User: I have a nanobody designed against a Streptomyces acyl carrier protein. How does it sit on its target?

Target: MGKAYGVVADILVGKFQFTEGELSPGATLEEIDLDSLGRVEFALTLRESTGVPFGDDQITLDTTLGEIADAVEAAWGAGTAVAPR

Starting nanobody: QVQLVESGGGSVQAGGSLRLSCAASGNLSSLIIVGWFRQAPGKEREGVAALNTKFLLTYYADSVKGRFTVSLDNAKNTVYLQMNSLKPEDTALYYCAAAEKFRGGNPFDPGGYDYWGQGTQVTVSA

Structure prediction before any mutation:
């Protein structure tokens, strides 16, 4: 698990009030019960926190937290986004 | 098992354009990341562009940013590399590569890729 997953989990815990026990890399947004408004706010927060330009319609119910984290890690490794602090 | 076949290489003068294709003979839909690499004689293989097929996120090396564009045609199981404003230093053998599982980290690390094409030559003359 890389630094990107930690950022993804921190957003969900800190802003969306999940507990760490509710989250895993294999969990989908549907499985953790993130509603449609929450998904929009989550996508905005992801873009702001990671610098990765996720499209508004690319973060869906069947997206896993691990898939998001992997995409963020790749962007940071490629130098297309700023790693956190 | 997936086979990747590159095409579209050739010779052009500086300032010209070429479009490379990477056709998959297997299930392209199972490939999470597709990358383009190049290797010039006497140099190490370097990643130049990549595409995350889930999020349609693209990644470019600084040396090609603004000049190269990667895209996907799911219906044709094909990834393209559009190369514009070509320079002599872009001369290389170009490979496409893909992986069924994205391992994170640097998409320009060839060690993260499972499948490789045979390569297509691009030659840019001054």
């Amino acid at each position: 698990m890389g630094k990107a997953y930690g950022v993804v989990a921190d957003i969900l815990v800190g802003k969306f009030q999940f507990t760490e026990g509710e989250l895993s890399p294999g969990a989908t947004l549907e499985e953790i019960d993130l509603d449609s408004l929450g998904r929009v706010e989550f996508a905005l927060t992801l873009r702001e926190s990671t610098g990765v330009p996720f499209g508004d319609d690319q973060i869906t119910l069947d997206t896993t937290l691990g898939e998001i984290a992997d995409a963020v890690e790749a962007a940071w490794g490629a130098g297309t986004a700023v790693a956190p602090r | 098992q997936v086979q990747l076949v590159e095409s579209g290489g050739g010779s052009v003068q500086a300032g010209g354009s070429l479009r490379l294709s990477c056709a998959a003979s297997g299930n392209l839909s199972s490939l999470i990341i597709v990358g383009w690499f190049r290797q010039a004689p006497g140099k190490e293989r370097e990643g130049v562009a990549a595409l995350n097929t889930k999020f349609l996120l693209t990644y470019y090396a600084d040396s090609v940013k603004g000049r190269f564009t990667v895209s996907l045609d799911n219906a044709k199981n094909t990834v393209y590399l559009q190369m514009n404003s070509l320079k002599p230093e872009d001369t290389a053998l170009y490979y496409c590569a893909a992986a069924e599982k994205f391992r994170g980290g640097n998409p320009f690390d060839p060690g993260g890729y499972d499948y490789w094409g045979q390569g297509t030559q691009v030659t840019v003359s001054a």

Expert: It uses CDR2 and CDR3, with residues numbered sequentially along each chain rather than by an antibody scheme. The structures and outcomes here are all predictions, with no measured affinity behind them.

In CDR2, Phe55 nestles between the target's loop residues Phe54, Gln58, Ile59 and Thr63 and its helix residues Glu67, Ile68 and Ala71. The binder's Leu57 rests on target Val52, Pro53 and Phe54, and its Lys54 forms salt bridges with target Asp62 and Glu67. Binder Tyr59 hydrogen-bonds to the target's Ala71 backbone and covers Ala74, Ala75, Ala78 and Thr80. From CDR3, Phe102, Asn106, Pro107 and Phe108 lie along the target helix between Asp70 and Ala78.

User: What happens in a first round with Y59F, F102A, G105L and P107N?

Expert: The modelled interaction gets much weaker, and no reliable pose emerges. Binder Tyr59 gives up the hydroxyl that can bond to the target backbone, while Phe102 and Pro107 give up rings that covered target Ala74. Leucine also adds bulk at binder position 105, beside the helix. Any of these could contribute.

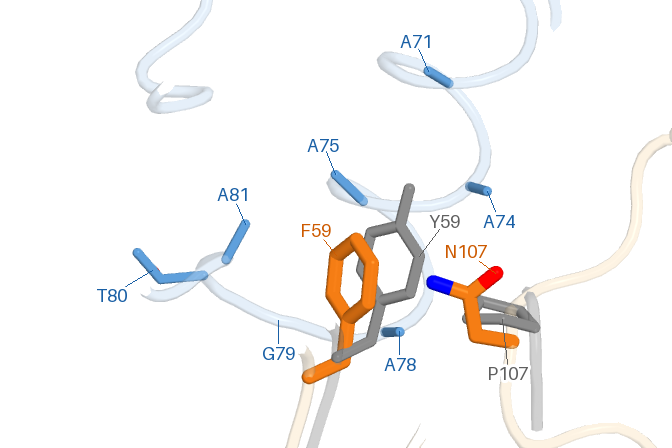
Y59F and P107N near target Ala71, Ala74, Ala75 and Ala78, with old side chains gray, new ones orange and target residues blue. Only one of the repeated predictions is pictured each time, with dashes for its possible hydrogen bonds; some don't hold up in repeat predictions, and the text doesn't count them.

User: And K54N, F102P, N106G and F108V?

Expert: These are expected to hurt badly, leaving the placement uncertain. Asparagine lacks the charge behind binder Lys54's salt bridges, and the CDR3 mutations shrink side chains that touched target Asp70, Ala74, Gly77 and Ala78. The starting design remains the running best.

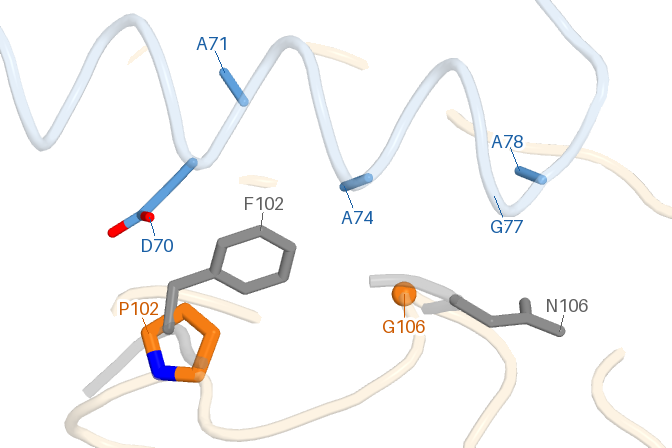
F102P and N106G, laid onto the earlier pose, near target Asp70, Ala74 and Gly77.

User: What about L57I alone?

Expert: The modelled interaction gets weaker. Isoleucine still touches target Val52 and Phe54 but loses Pro53, and binder Asn106 comes off target Gly77. Branching closer to the backbone may fit less well in this setting, even though the side chain is just as hydrophobic.

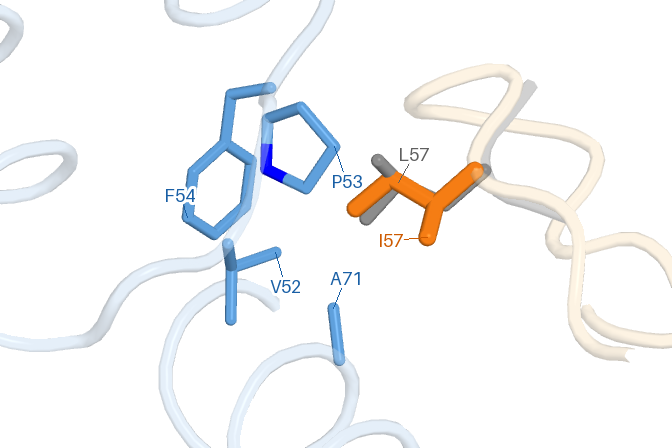
L57I beside target Val52, Pro53 and Phe54.

User: How does Y59M fare?

Expert: It is expected to help, and it joins the running best. Methionine keeps tyrosine's packing on target Ala74, Ala75 and Ala78, but drops the Ala71 hydrogen bond and the Thr80 contact. Binder Asn106 also loses its packing on target Gly77. A flexible, nonpolar chain may suit this alanine-rich surface, though the contacts alone don't explain the gain.

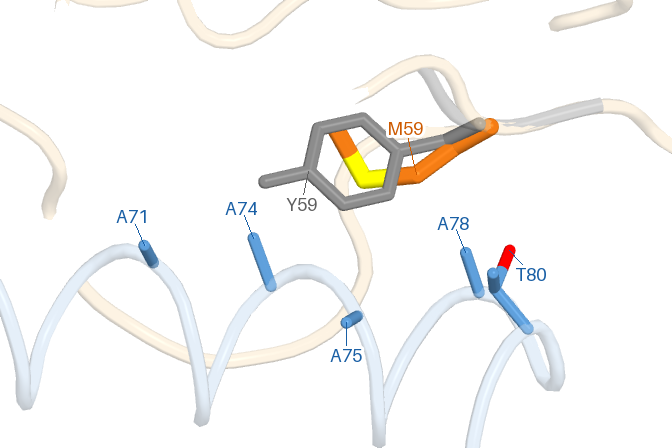
Y59M against target Ala71, Ala74, Ala75 and Ala78.

User: Suppose we add L31F, N52I, T53V and M59Y to that.

Expert: The modelled interaction weakens sharply. Binder Ile52 packs on target Ala71 and Ala74, where asparagine only grazed Ala71, and binder Lys54 picks up target Thr63. The restored Tyr59 loses target Ala74 without recovering its hydrogen bond. Binder positions 31 and 53 make no steady contact either way, so they could matter through loop shape. The contacts don't account for so large a drop.

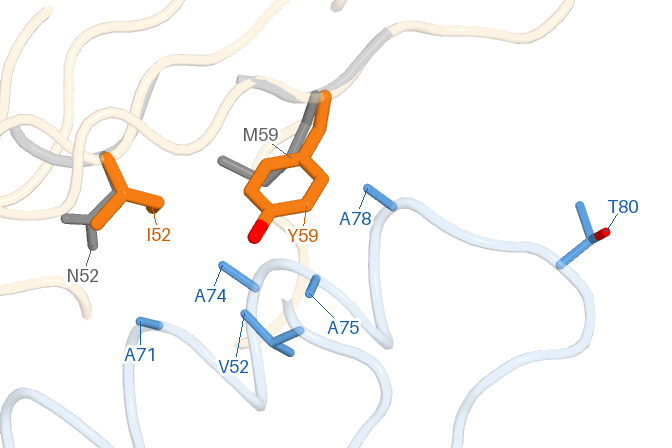
M59Y and N52I near target Ala71, Ala74, Ala75 and Ala78.

User: What do L57F and N106F do?

Expert: Together they are expected to hurt a great deal, and the complex can't be placed with confidence. Binder Leu57 fitted against target Val52, Pro53 and Phe54, while Asn106 only brushed target Gly77 and Ala78. A rigid ring might be too large at either site.

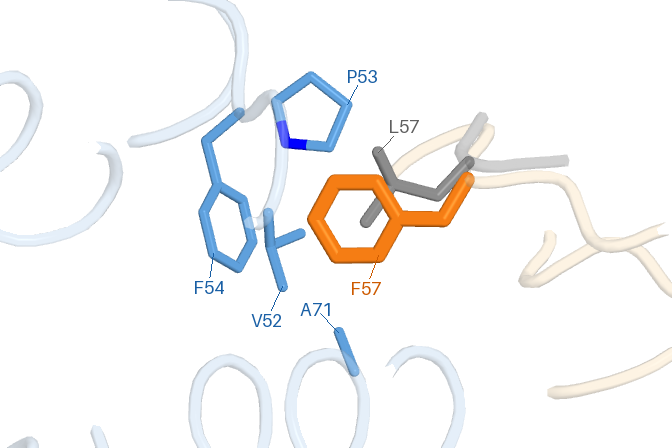
L57F, overlaid on the earlier pose, beside target Val52, Pro53 and Phe54.

User: And a round with L56F, T58V, F102M and F108L?

Expert: The modelled interaction is far weaker, with no dependable pose. Binder positions 56 and 58 had little contact to lose. However, Phe102 lay across target Asp70, Glu73 and Ala74, and Phe108 on target Ala78. Removing both flat rings is a plausible cause, although neither mutation is isolated.

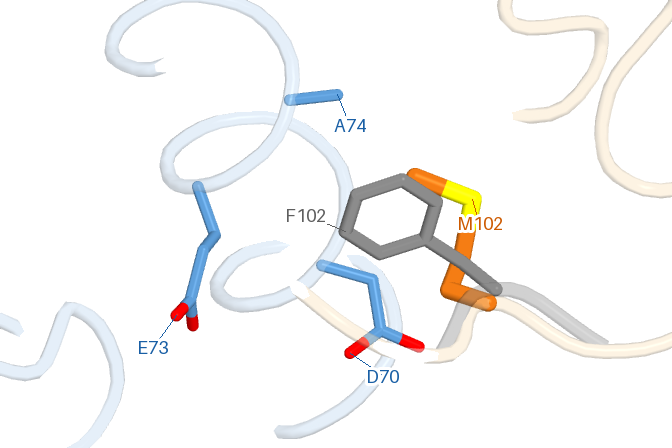
F102M, placed on the earlier pose, by target Asp70, Glu73 and Ala74.

User: How about F55A with M59N?

Expert: Expect them to hurt severely, as the prediction settles on no clear arrangement. Alanine would vacate the pocket that binder Phe55 fills between the target's loop and helix. Asparagine meanwhile puts a polar amide where binder Met59 covered the target's alanines.

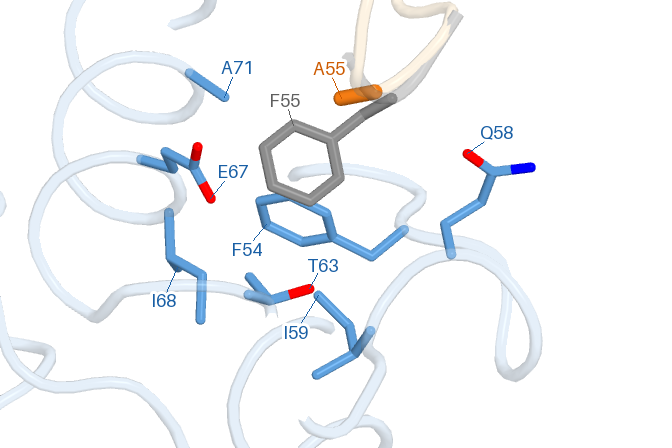
F55A, laid onto the earlier pose, among target Phe54, Ile59, Ile68 and Ala71.

User: What comes of N52Y, L57I, T58K and F102Y?

Expert: The modelled interaction gets stronger, and all four carry forward into the running best. Binder Tyr52 packs on target Ala71 and Ala74, which asparagine scarcely reached. Tyr102 keeps phenylalanine's contacts, and Lys58 only skims target Pro53 and Thr80. Ile57 now holds target Val52, Pro53 and Phe54, so its fit seems to depend on its neighbours.

Elsewhere, binder Phe55 gains a backbone-to-backbone hydrogen bond with target Gly55, binder Leu56 packs on target Gln58, and binder Lys65 bonds to the target's Gly79 backbone. This suggests a snugger seat overall, but no single mutation can take the credit.

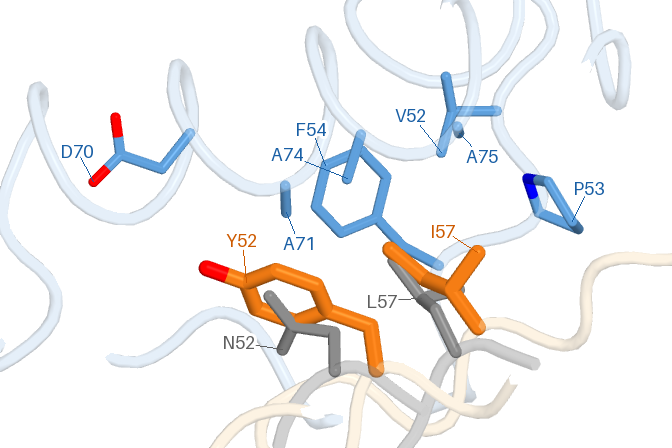
L57I and N52Y near target Val52, Pro53, Phe54, Ala71 and Ala74.

User: Then K58W and A99V?

Expert: The pair is expected to help, and both enter the running best. Binder Trp58 makes only glancing contact with target Thr80, and binder Val99, like the alanine before it, has no steady contact. Yet binder Asn106 now packs on target Gly77 and bonds to its backbone, while Met59 lets go of target Ala75. The benefit may be indirect, through how the loops are held.

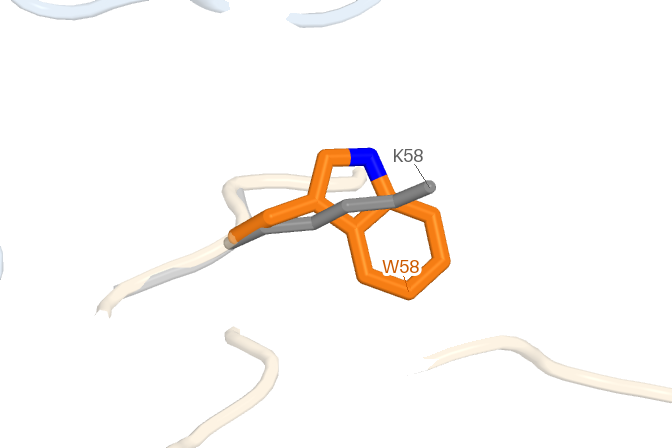
K58W, with no target residue close enough to be drawn.

User: What if we make K54Y and Y102K?

Expert: The modelled interaction becomes much weaker, and the pose is no longer trustworthy. Tyrosine can't reproduce binder Lys54's salt bridge to target Glu67. Lysine at binder position 102 might seem suited to target Asp70 and Glu73, but it replaces a tyrosine that packed on both and bonded to the Ala74 backbone.

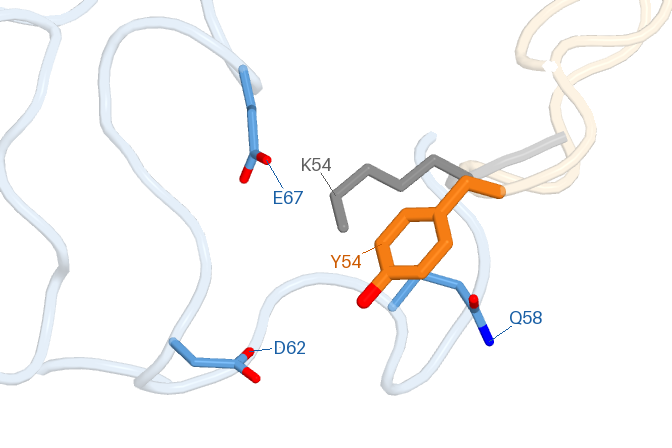
K54Y, overlaid on the earlier pose, near target Gln58, Asp62 and Glu67.

User: Is F55H tolerated?

Expert: No, it is expected to hurt greatly, and no convincing pose remains. Histidine keeps a ring, but a smaller and more polar one. The pocket lined by target Phe54, Ile59, Ile68 and Ala71 probably offers its nitrogens poor compensation for leaving water.

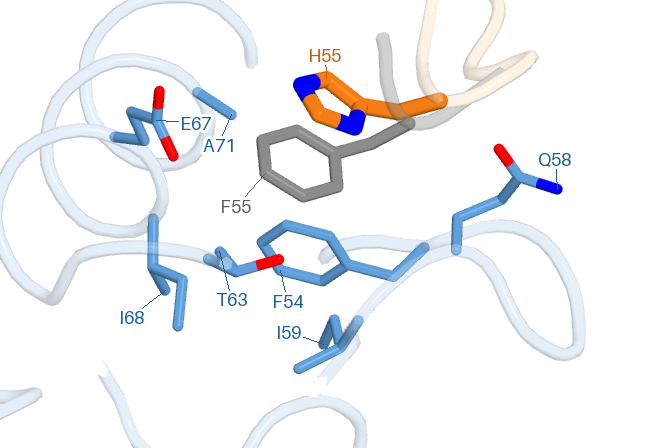
F55H, placed on the earlier pose, among target Phe54, Ile59, Ile68 and Ala71.

User: And Y102N?

Expert: That makes the modelled interaction weaker. Asparagine touches only target Asp70, giving up Glu73, Ala74 and the backbone hydrogen bond. Binder Lys54 also loses its packing on target Glu67, and binder Asn106 its bond to target Gly77. The short side chain seems unable to span the helix as tyrosine does.

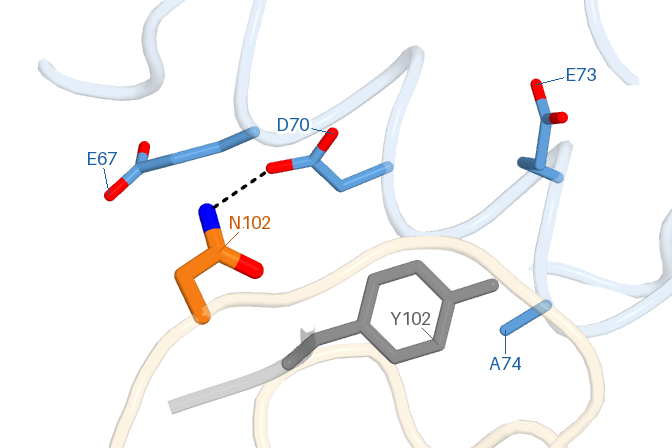
Y102N beside target Asp70, Glu73 and Ala74.

User: What does F55A do by itself?

Expert: It is enough to make the modelled interaction far weaker, with no well-defined complex. A methyl group can't reach across from target Phe54 and Ile59 to Ile68 and Ala71. Together with the histidine result, this suggests the pocket needs both bulk and nonpolar character.

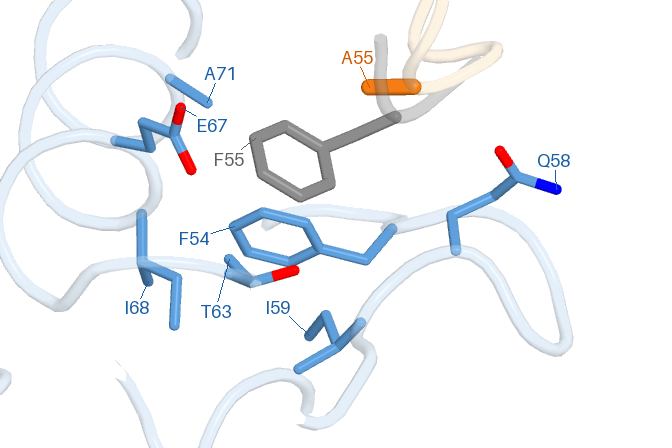
F55A, laid onto the earlier pose, facing target Phe54, Ile59, Ile68 and Ala71.

User: How do L56S and Y102H compare with the running best?

Expert: They are expected to hurt. Binder Ser56 only brushes target Gln58, where leucine packed. His102 still touches target Asp70 and Ala74, but loses Glu73 and the Ala74 backbone bond. Both His102 and binder Tyr52 gain hydrogen bonds to target Asp70, while binder Lys54 loses its salt bridge. The new bonds apparently don't repay the losses.

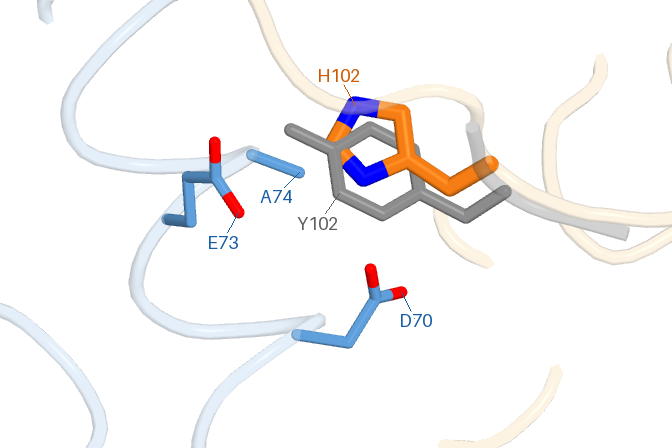
Y102H next to target Asp70, Glu73 and Ala74.

User: What about F55Q and F108I?

Expert: A much weaker modelled interaction results, and its geometry is uncertain. Glutamine brings a polar amide into binder Phe55's pocket, and isoleucine replaces the ring on target Ala78. The first fits the pattern at position 55, but the second may contribute too.

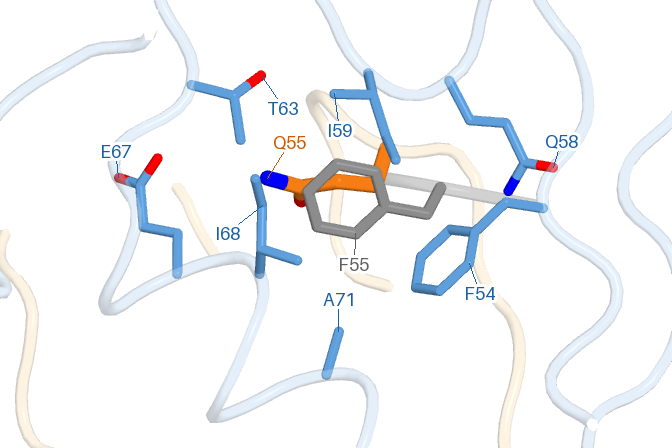
F55Q among target Phe54, Ile59, Ile68 and Ala71.

User: And Y52R, K54N, Y102W and F108H?

Expert: This set is expected to hurt heavily, and it yields no credible pose. Arginine puts a charge where binder Tyr52 covered target Ala71 and Ala74, and asparagine removes the salt bridge to target Glu67. In CDR3, tryptophan is bulkier than Tyr102 and histidine more polar than Phe108. Their effects can't be separated.

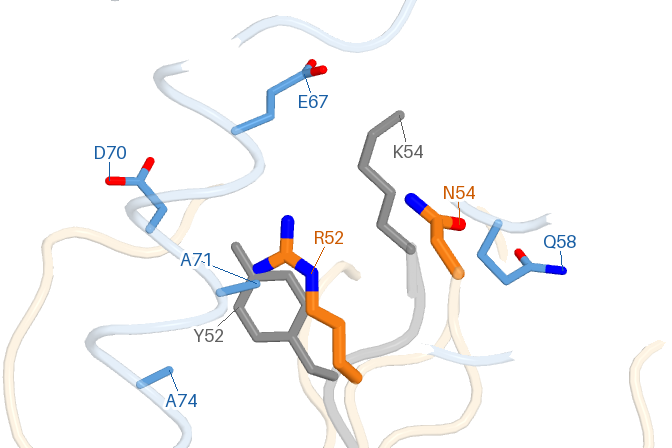
Y52R and K54N, overlaid on the earlier pose, near target Glu67, Asp70, Ala71 and Ala74.

User: What happens with Y52V and G105R?

Expert: The modelled interaction gets far weaker. Binder Val52 hardly reaches target Ala71 and Ala74. Binder Arg105 loses the hydrogen bond that glycine's backbone made to target Glu73, and forms no salt bridge in return. Binder Tyr102 comes off target Glu73, and both it and Asn106 lose their bonds to the target backbone. Lost packing, a disturbed CDR3 or both could be responsible.

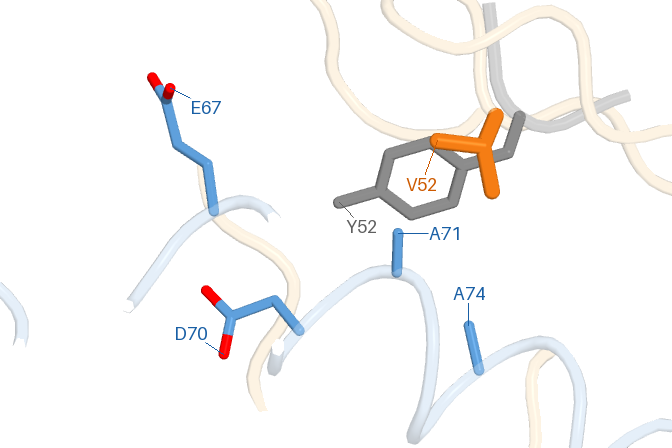
Y52V near target Asp70, Ala71 and Ala74.

User: Which design is best overall?

Expert: The one from the K58W and A99V round. Relative to the start, it carries N52Y, L57I, T58W, Y59M, A99V and F102Y. Its modelled interaction is far stronger and its interface is confidently predicted.

Final nanobody: QVQLVESGGGSVQAGGSLRLSCAASGNLSSLIIVGWFRQAPGKEREGVAALYTKFLIWMYADSVKGRFTVSLDNAKNTVYLQMNSLKPEDTALYYCAAVEKYRGGNPFDPGGYDYWGQGTQVTVSA

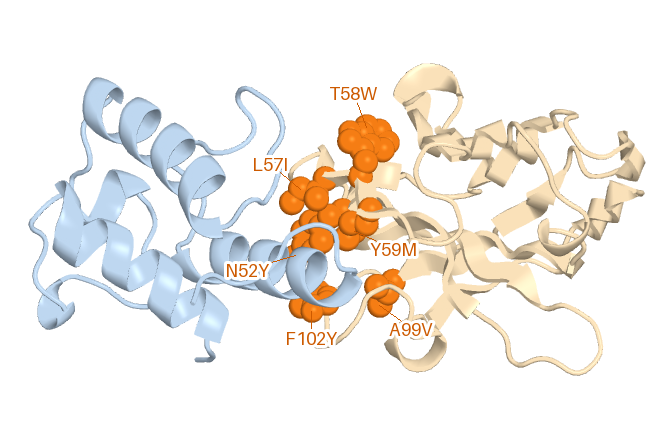
The final complex, with the target pale blue, the binder pale orange and side chains that differ from the start as orange spheres.

User: So what does this target want from a binder?

Expert: The predictions favor a large nonpolar ring at binder position 55, filling the pocket between the target's loop and helix. They also favor tyrosine at 102, spanning target Asp70, Glu73 and Ala74, and flexible methionine at 59, near target Ala78. Single mutations support those choices.

The rest is less certain because it comes from combined mutations. The best design has Tyr52 over the target's alanines, Lys54 paired with target Glu67, and Leu56 on target Gln58. Position 57 takes leucine or isoleucine, depending on context. Gly105, Asn106, Pro107 and Phe108 follow the end of the target helix, while Trp58 and Val99 may offer indirect support.

The predictions argue against small or polar residues at binder position 55 and a short side chain at 102. More tentatively, they disfavor removing the charge at 54, shrinking Tyr52, replacing Phe108 or adding bulk at 105. Extra hydrogen bonds are not expected to be worth much if they displace close packing or the salt bridge.